The target was an N-acetyltransferase from Deinococcus. The site, approached here by a nanobody, combined exposed strands and loops with neighboring helices, mixing hydrophobic side chains with charged ones.

Target sequence: MSDITIRNQTELKHYEAVLNGEVVAFAEYRPLEGAVMFAHTEVNESIEGKGIGSALIRQALDETRAAGKWVIPMCPFVVGFIQRHPEYVEAVNPQHRRIFGI

Starting nanobody: QVQLQESGGGLVQPGGSLRLSCAASGSIFGTIFDGWYRQAPGKQRELVAAILMYGRLKYADSVKGRFTISRDNAKNTVYLQMNSLKPEDTAVYYCTAVYEYSPRFYWGQGTQVTVSS

Predicted structure:
């Protein structure tokens, strides 16, 4: 994954992964009091299987936790990431875990 | 300010049905989340049904196929249709909502559902 830049475009309310000047994945969110809702994730099909989507979500969740906020994983891509990386279950409020299967 | 009020709870026998309502009043704009939580005595509150952003519906496995969440935008009301009720569904049910310009969870006061033979 050399040459990938992951950044938070706060005005657009999404994290994005940029490869060679092109946005190849993004994770849309809505900030709330004490939480961030991750609403939608897209990964460019040309880069599927390269771990870019996972790297994007990892950085987004790490930054949300560092800010002291809960993660609300409305997006199936984010749920799938947490299922594969159980150390992130603690980022989700216990009252939400069962509905998202985590 | 938004106020949410639940109604429709009560006592019902196993296998029965109830329909909960959650009426919203106040400055409602741009709904991004509607949810029904429940809390049984001695247990933690849990989200069991939701209308997510962009309209996707989500249910906890324990209620899938039995509960249906829906929204009537003209009435600013969210419903929870509960069918095939079981004693394990006994709880206080709370509705919640989140709105674009007031990004916090608003909560109702709760309505009791008791499933007992």
């Amino acid at each position: 994954m050399s040459d990938i830049t992951i950044r938070n475009q706060t005005e657009l309310k999404h994290y994005e992964a940029v490869l060679n000047g092109e946005v190849v994945a993004f994770a849309e969110y809505r900030p709330l009091e004490g939480a961030v809702m991750f609403a939608h994730t897209e990964v460019n099909e040309s880069i599927e299987g390269k771990g870019i989507g996972s790297a994007l979500i990892r950085q987004a969740l790490d930054e949300t936790r560092a800010a002291g906020k809960w993660v609300i994983p409305m997006c199936p891509f984010v749920v799938g990431f947490i299922q594969r990386h159980p150390e992130y279950v603690e980022a989700v409020n216990p009252q939400h875990r069962r509905i998202f299967g985590i | 300010q938004v106020q949410l009020q639940e109604s429709g709870g009560g006592l019902v026998q196993p296998g029965g049905s109830l329909r909960l309502s959650c009426a919203a009043s106040g400055s409602i704009f741009g709904t991004i989340f509607d949810g029904w939580y429940r809390q049984a005595p001695g247990k933690q509150r849990e989200l069991v049904a939701a209308i997510l952003m962009y309209g996707r519906l989500k249910y906890a496995d324990s209620v899938k196929g039995r509960f249906t969440i829906s929204r009537d935008n003209a009435k600013n009301t969210v419903y929870l249709q509960m069918n095939s009720l079981k004693p394990e569904d006994t709880a206080v049910y709370y509705c919640t909502a989140v709105y674009e310009y007031s990004p916090r969870f608003y909560w109702g006061q709760g309505t009791q559902v008791t499933v007992s033979s």

All structures and binding outcomes were computed, and none was measured. Numbering runs sequentially along each chain rather than by an antibody convention, and every substitution was in the binder.

The first design carried I28T/L52N/K58F. I28 in CDR1 had no stable contact, while in CDR2, L52 lay against the target's M74 and K58 against its I99 and F100. Predicted binding was much tighter, and this became the current lead. T28 stayed free, N52 kept the M74 contact and hydrogen-bonded to its backbone, and F58 bridged target M74, I99 and F100. Binder R56 lost its bond to that backbone. An aromatic ring on a hydrophobic patch and an amide beside exposed backbone may both have helped.

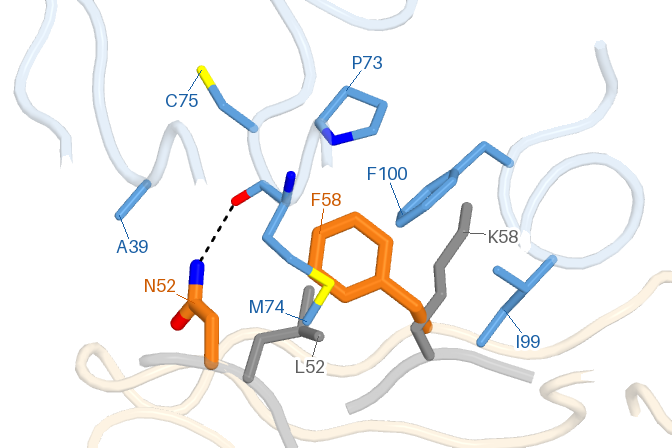
K58F and L52N near target M74, I99 and F100, with old side chains gray, new ones orange and target residues blue. Each close-up shows one of several predicted models, with close polar atoms joined by dashes; the description keeps to bonds found in a majority of the models.

F33V/F58W changed CDR1's F33, which rested on target M37 and M74, along with the newly placed F58. The variant was predicted to bind much more weakly and had no reliable pose. Valine may have left a gap, or tryptophan may have crowded the patch.

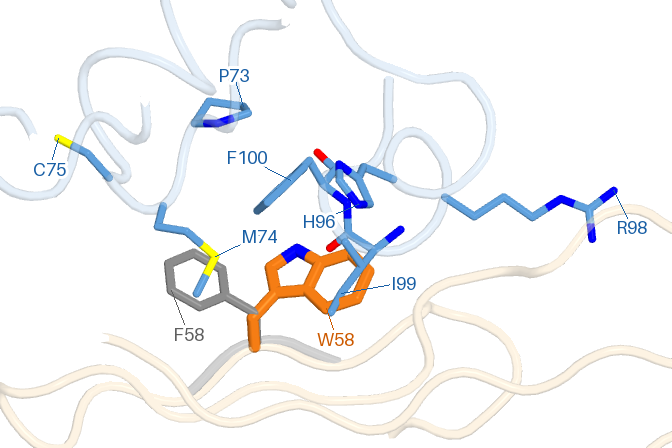
F58W overlaid on the earlier pose, near target M74, I99 and F100.

F58I/F105W altered the same ring and CDR3's F105, which touched target L32 and I72. Modelled binding was far weaker. Both replacements kept their partners, and W105 bonded to the target's E33 backbone, but framework L47 lost its backbone bond to target Q95. Branched isoleucine perhaps fitted the patch less well than a flat ring.

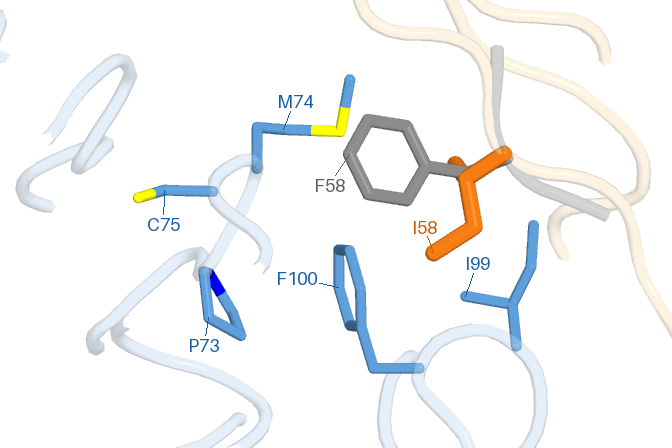
F58I beside target M74, I99 and F100.

In I32L/F58L, leucine replaced both F58 and CDR1's I32, a neighbor of target R30 and M37. The design was expected to bind more weakly. L58 retained the hydrophobic partners, but L32 of the binder no longer reached M37, and binder E100 lost its salt bridges to target K13 and R30. Either site could have been responsible.

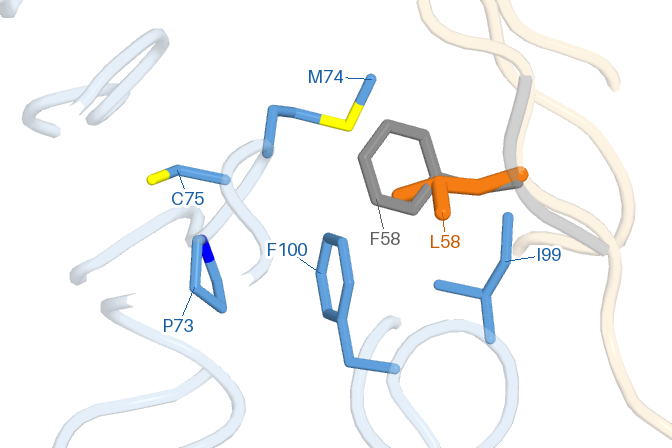
F58L beside target M74, I99 and F100.

Y54V/Y59H replaced two CDR2 tyrosines. Y54 hydrogen-bonded to target E28 and leaned on A39 and H40, whereas Y59 only grazed target I99. Predicted binding weakened sharply. H59 had no lasting contact and V54 scarcely reached E28 or A39, suggesting that the length and hydroxyl of Y54 were missed.

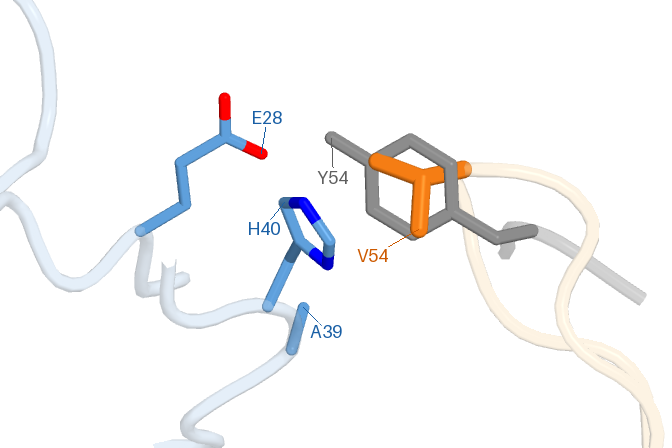
Y54V near target E28, A39 and H40.

Y54H/F105V exchanged the partner of target E28 and the ring lying on target L32 and I72. This design was predicted to bind much more weakly, with no dependable pose. Histidine can donate a hydrogen bond but may have been too short here, although the smaller V105 could also have mattered.

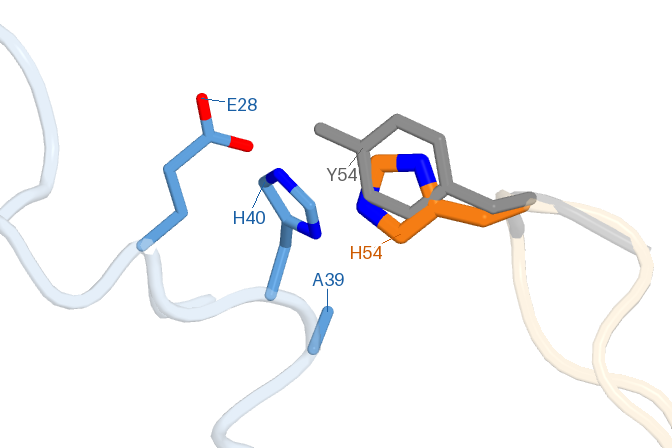
Y54H overlaid on the earlier pose, near target E28, A39 and H40.

N52L/F58N swapped polar and nonpolar character at two positions touching target M74. Much weaker binding was predicted, and the pose was uncertain. Leucine's side chain cannot hydrogen-bond to backbone, and asparagine offers little surface to a hydrophobic patch.

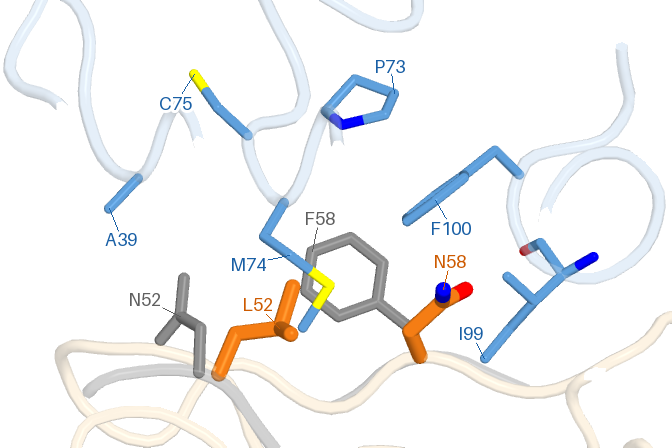
F58N and N52L overlaid on the earlier pose, near target M74, I99 and F100.

Y59D/V98I changed Y59, at the fringe of target I99, and CDR3's V98, which touched target L32. The variant was expected to bind far more weakly and could not be placed reliably. Those modest contacts did not explain so large an effect.

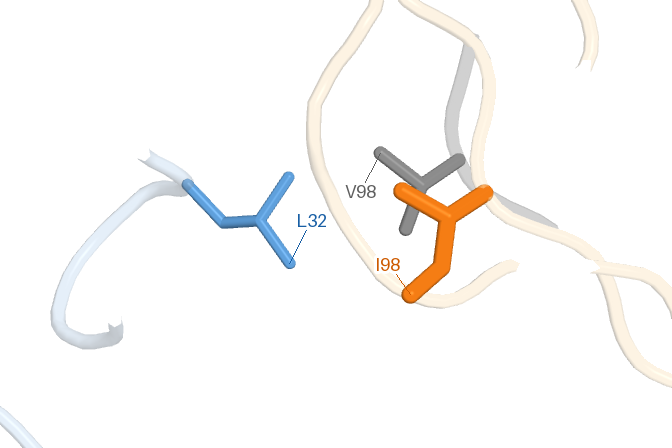
V98I beside target L32.

N52L/F58N/P103D combined the earlier swap around target M74 with a change to CDR3's P103, which touched target L32 and shared a backbone bond with E33. Predicted binding was again much weaker. L52 made no bond to M74, and N58 bonded to the target's I99 backbone but left M74 and F100. D103 kept the backbone bond without touching L32. Lost nonpolar contact probably outweighed the new polar one.

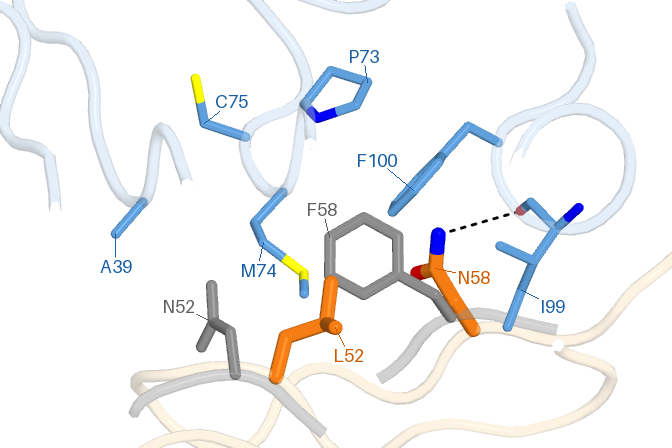
F58N and N52L near target A39, M74, I99 and F100.

F33N/Y54F/R104H altered the binder's contacts with target M37 and M74, with E28, and with E33, respectively. It was modelled as binding much more weakly, without a trustworthy pose. A polar residue against methionines and the missing tyrosine hydroxyl were both plausible causes.

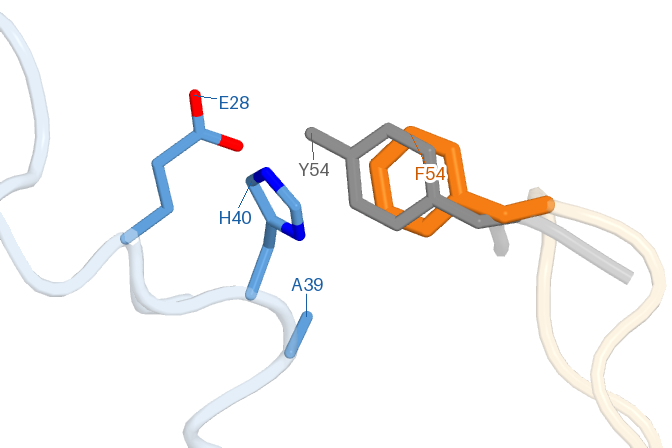
Y54F overlaid on the earlier pose, near target E28, A39 and H40.

A50I/P103G enlarged CDR2's A50, which touched target M74, and removed the proline beside target L32. The prediction was weaker binding. I50 also reached target I99 and F100, but binder L47 lost its bond to target Q95, and G103 kept only its backbone bond. Added bulk may have shifted the interface, or glycine may have loosened the loop.

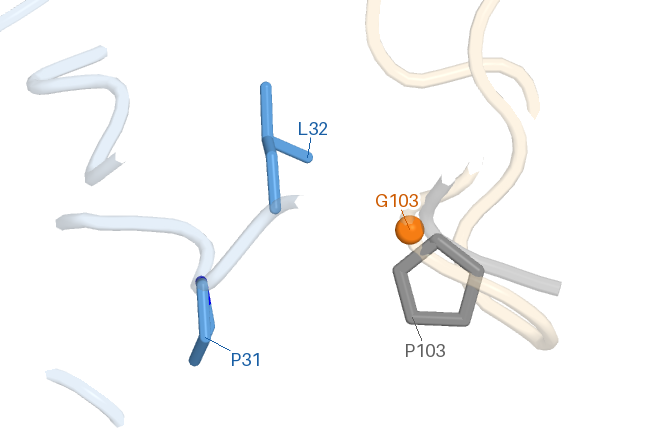
P103G near target P31 and L32.

R56Y/P103T replaced that proline and CDR2's R56, which lay against target P76. This design was predicted to bind more tightly and became the current lead. Y56 kept P76 while contacting and hydrogen-bonding to target H40, and T103 preserved both of proline's interactions. Binder F58 also reached target C75. The tyrosine's combination of ring and hydroxyl was a likely, though unisolated, contributor.

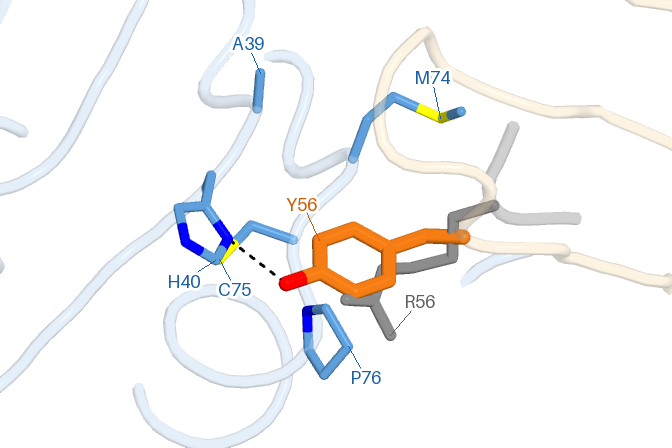
R56Y near target H40, C75 and P76.

G30R/E100D changed CDR1's G30, which had no stable contact, and CDR3's E100, which paired with target K13 and R30. Predicted binding was essentially unchanged, so the current lead stood. The new arginine stayed free and D100 paired only with the target's R30, suggesting that the K13 bridge was dispensable.

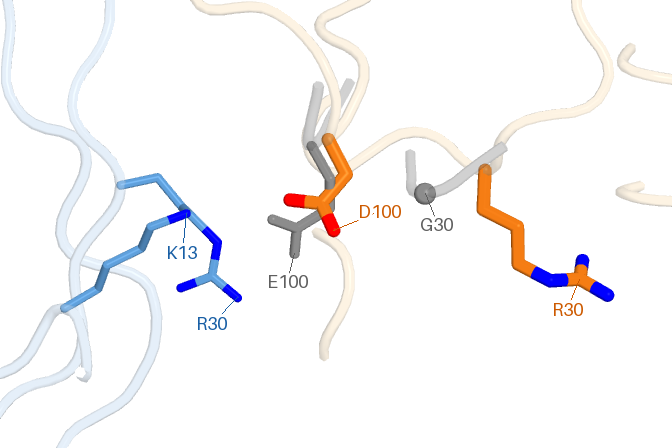
E100D and G30R, shown with target K13 and R30.

I32D/N52L/F58N changed I32, next to target R30 and M37, N52, now bonded to the target's A39 and M74 backbones, and the ring on the hydrophobic patch. Far weaker binding was expected. D32 formed a salt bridge with target R30, but the N52 bonds vanished, N58 retained only target I99, and binder Y56 lost its bond to H40. The new charge pair apparently could not offset these losses.

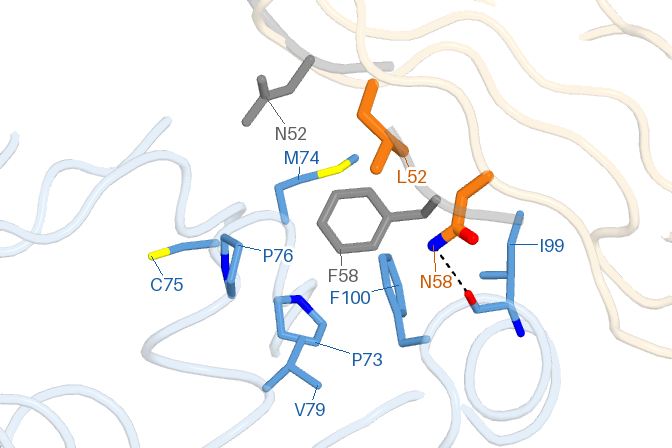
F58N and N52L near target M74, P76, I99 and F100.

N52I/E100K removed the amide bonded to target A39 and M74 and reversed the charge facing target K13 and R30. The design was predicted to bind much more weakly, and no convincing pose emerged. Lost hydrogen bonds and repulsion between positive charges could each have contributed.

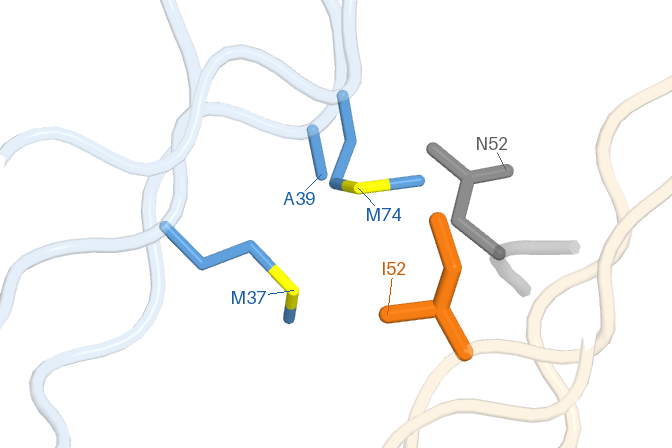
N52I near target M37, A39 and M74.

M53E/F105L altered CDR2's M53, lying on target R30 and A39, and F105, lying on target L32 and I72. Modelled binding stayed about level, and neither substitution was kept. E53 took over the salt bridge to target R30 from binder E100, while L105 made no stable contact. Either the ring at 105 was dispensable or E53 compensated for it.

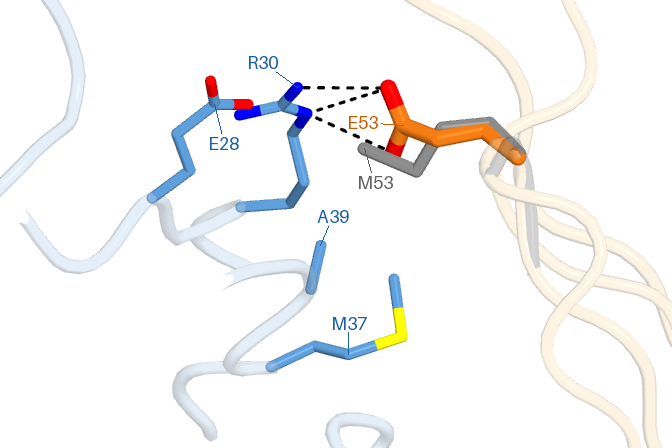
M53E near target E28, R30, M37 and A39.

Y54F/F58N/F105W changed the aromatic residues facing target E28, M74 and L32, respectively. Predicted binding fell steeply, and the pose was unreliable. Each substitution had already appeared in a much weaker prediction, so none could be singled out.

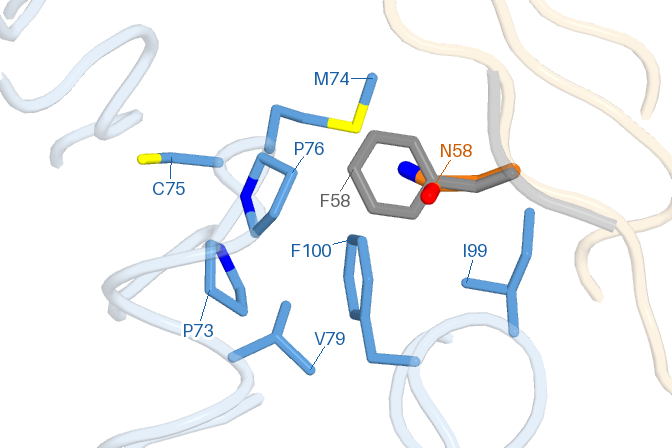
F58N overlaid on the earlier pose, near target M74, P76, I99 and F100.

G30R/L57I changed CDR1 and CDR2 residues that had no stable target contact. The variant was predicted to bind more tightly and became the current lead. Neither new side chain engaged the target, but binder F58 extended to target P76 and V79, and binder R104 regained contact with target E33. The effect was probably indirect, perhaps through loop shape.

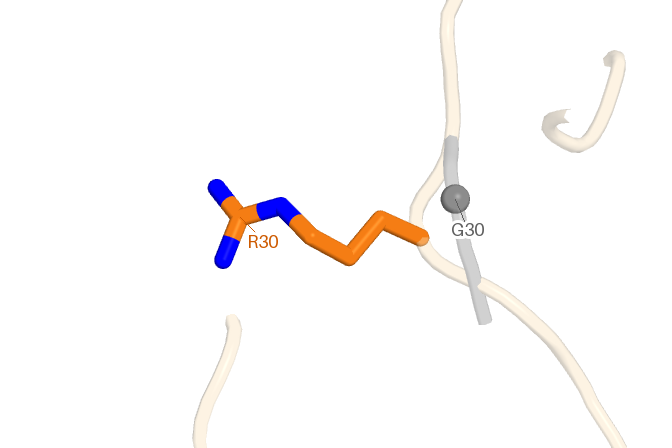
G30R, with no target residue close enough to be drawn.

F58Y/E100F/T103N altered the ring on the hydrophobic patch, the acid paired with target R30, and the threonine touching target P31, L32 and E33. Weaker binding was predicted. Y58 lost target C75 and P76, the binder's F100 touched R30 without a salt bridge, and N103 lost P31. Several small losses may have added up.

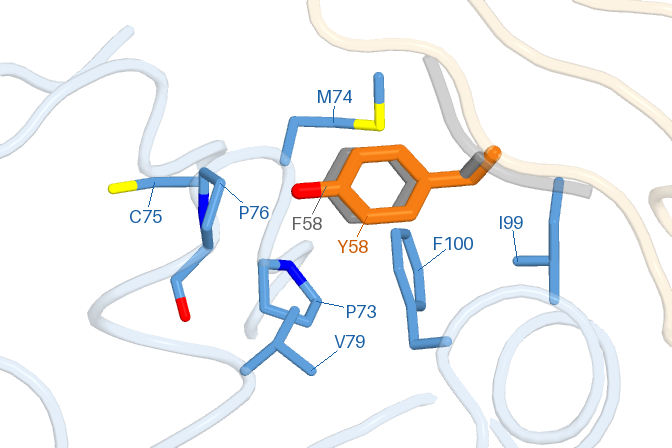
F58Y near target M74, C75, P76, V79, I99 and F100.

The best design overall therefore carried I28T/G30R/L52N/R56Y/L57I/K58F/P103T. It had a confidently modelled interface and was predicted to bind much more tightly than the starting nanobody.

Final nanobody: QVQLQESGGGLVQPGGSLRLSCAASGSTFRTIFDGWYRQAPGKQRELVAAINMYGYIFYADSVKGRFTISRDNAKNTVYLQMNSLKPEDTAVYYCTAVYEYSTRFYWGQGTQVTVSS

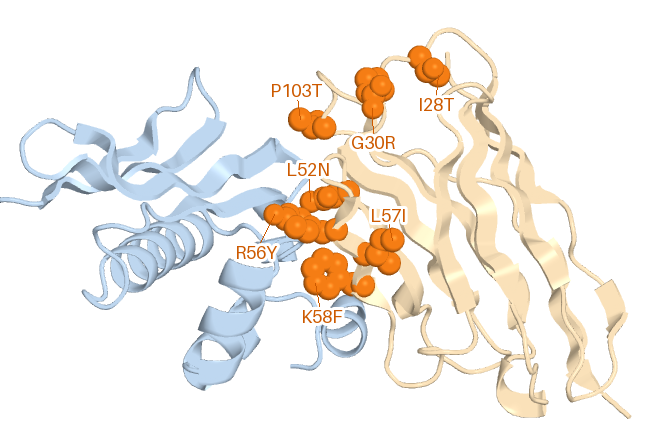
The final complex, with the target pale blue, the binder pale orange and side chains that differ from the start as orange spheres.

The predictions favored an interface built around CDR2, although substitutions always came in groups, leaving individual roles inferred. They favored phenylalanine at binder position 58, covering the target's M74, C75, P76, V79, I99 and F100, and asparagine at 52, bonding to the target's A39 and M74 backbones. Tyrosines at 54 and 56 supplied both ring contact and hydrogen bonds, to target E28 and H40 respectively. Around this core, binder I32, F33 and A50 covered the target's methionines, framework Y37 and L47 held target H96, and T103 lay along target P31 to E33. The predictions also favored keeping an acid near target R30, with either glutamate or aspartate tolerated at binder position 100.

They disfavored designs with aliphatic, polar or larger aromatic replacements for F58, an aliphatic residue at 52, loss of the Y54 hydroxyl, a small or polar residue at 33, or a positive charge at 100. New hydrogen bonds and salt bridges did not rescue predicted binding when the hydrophobic patch was left poorly covered.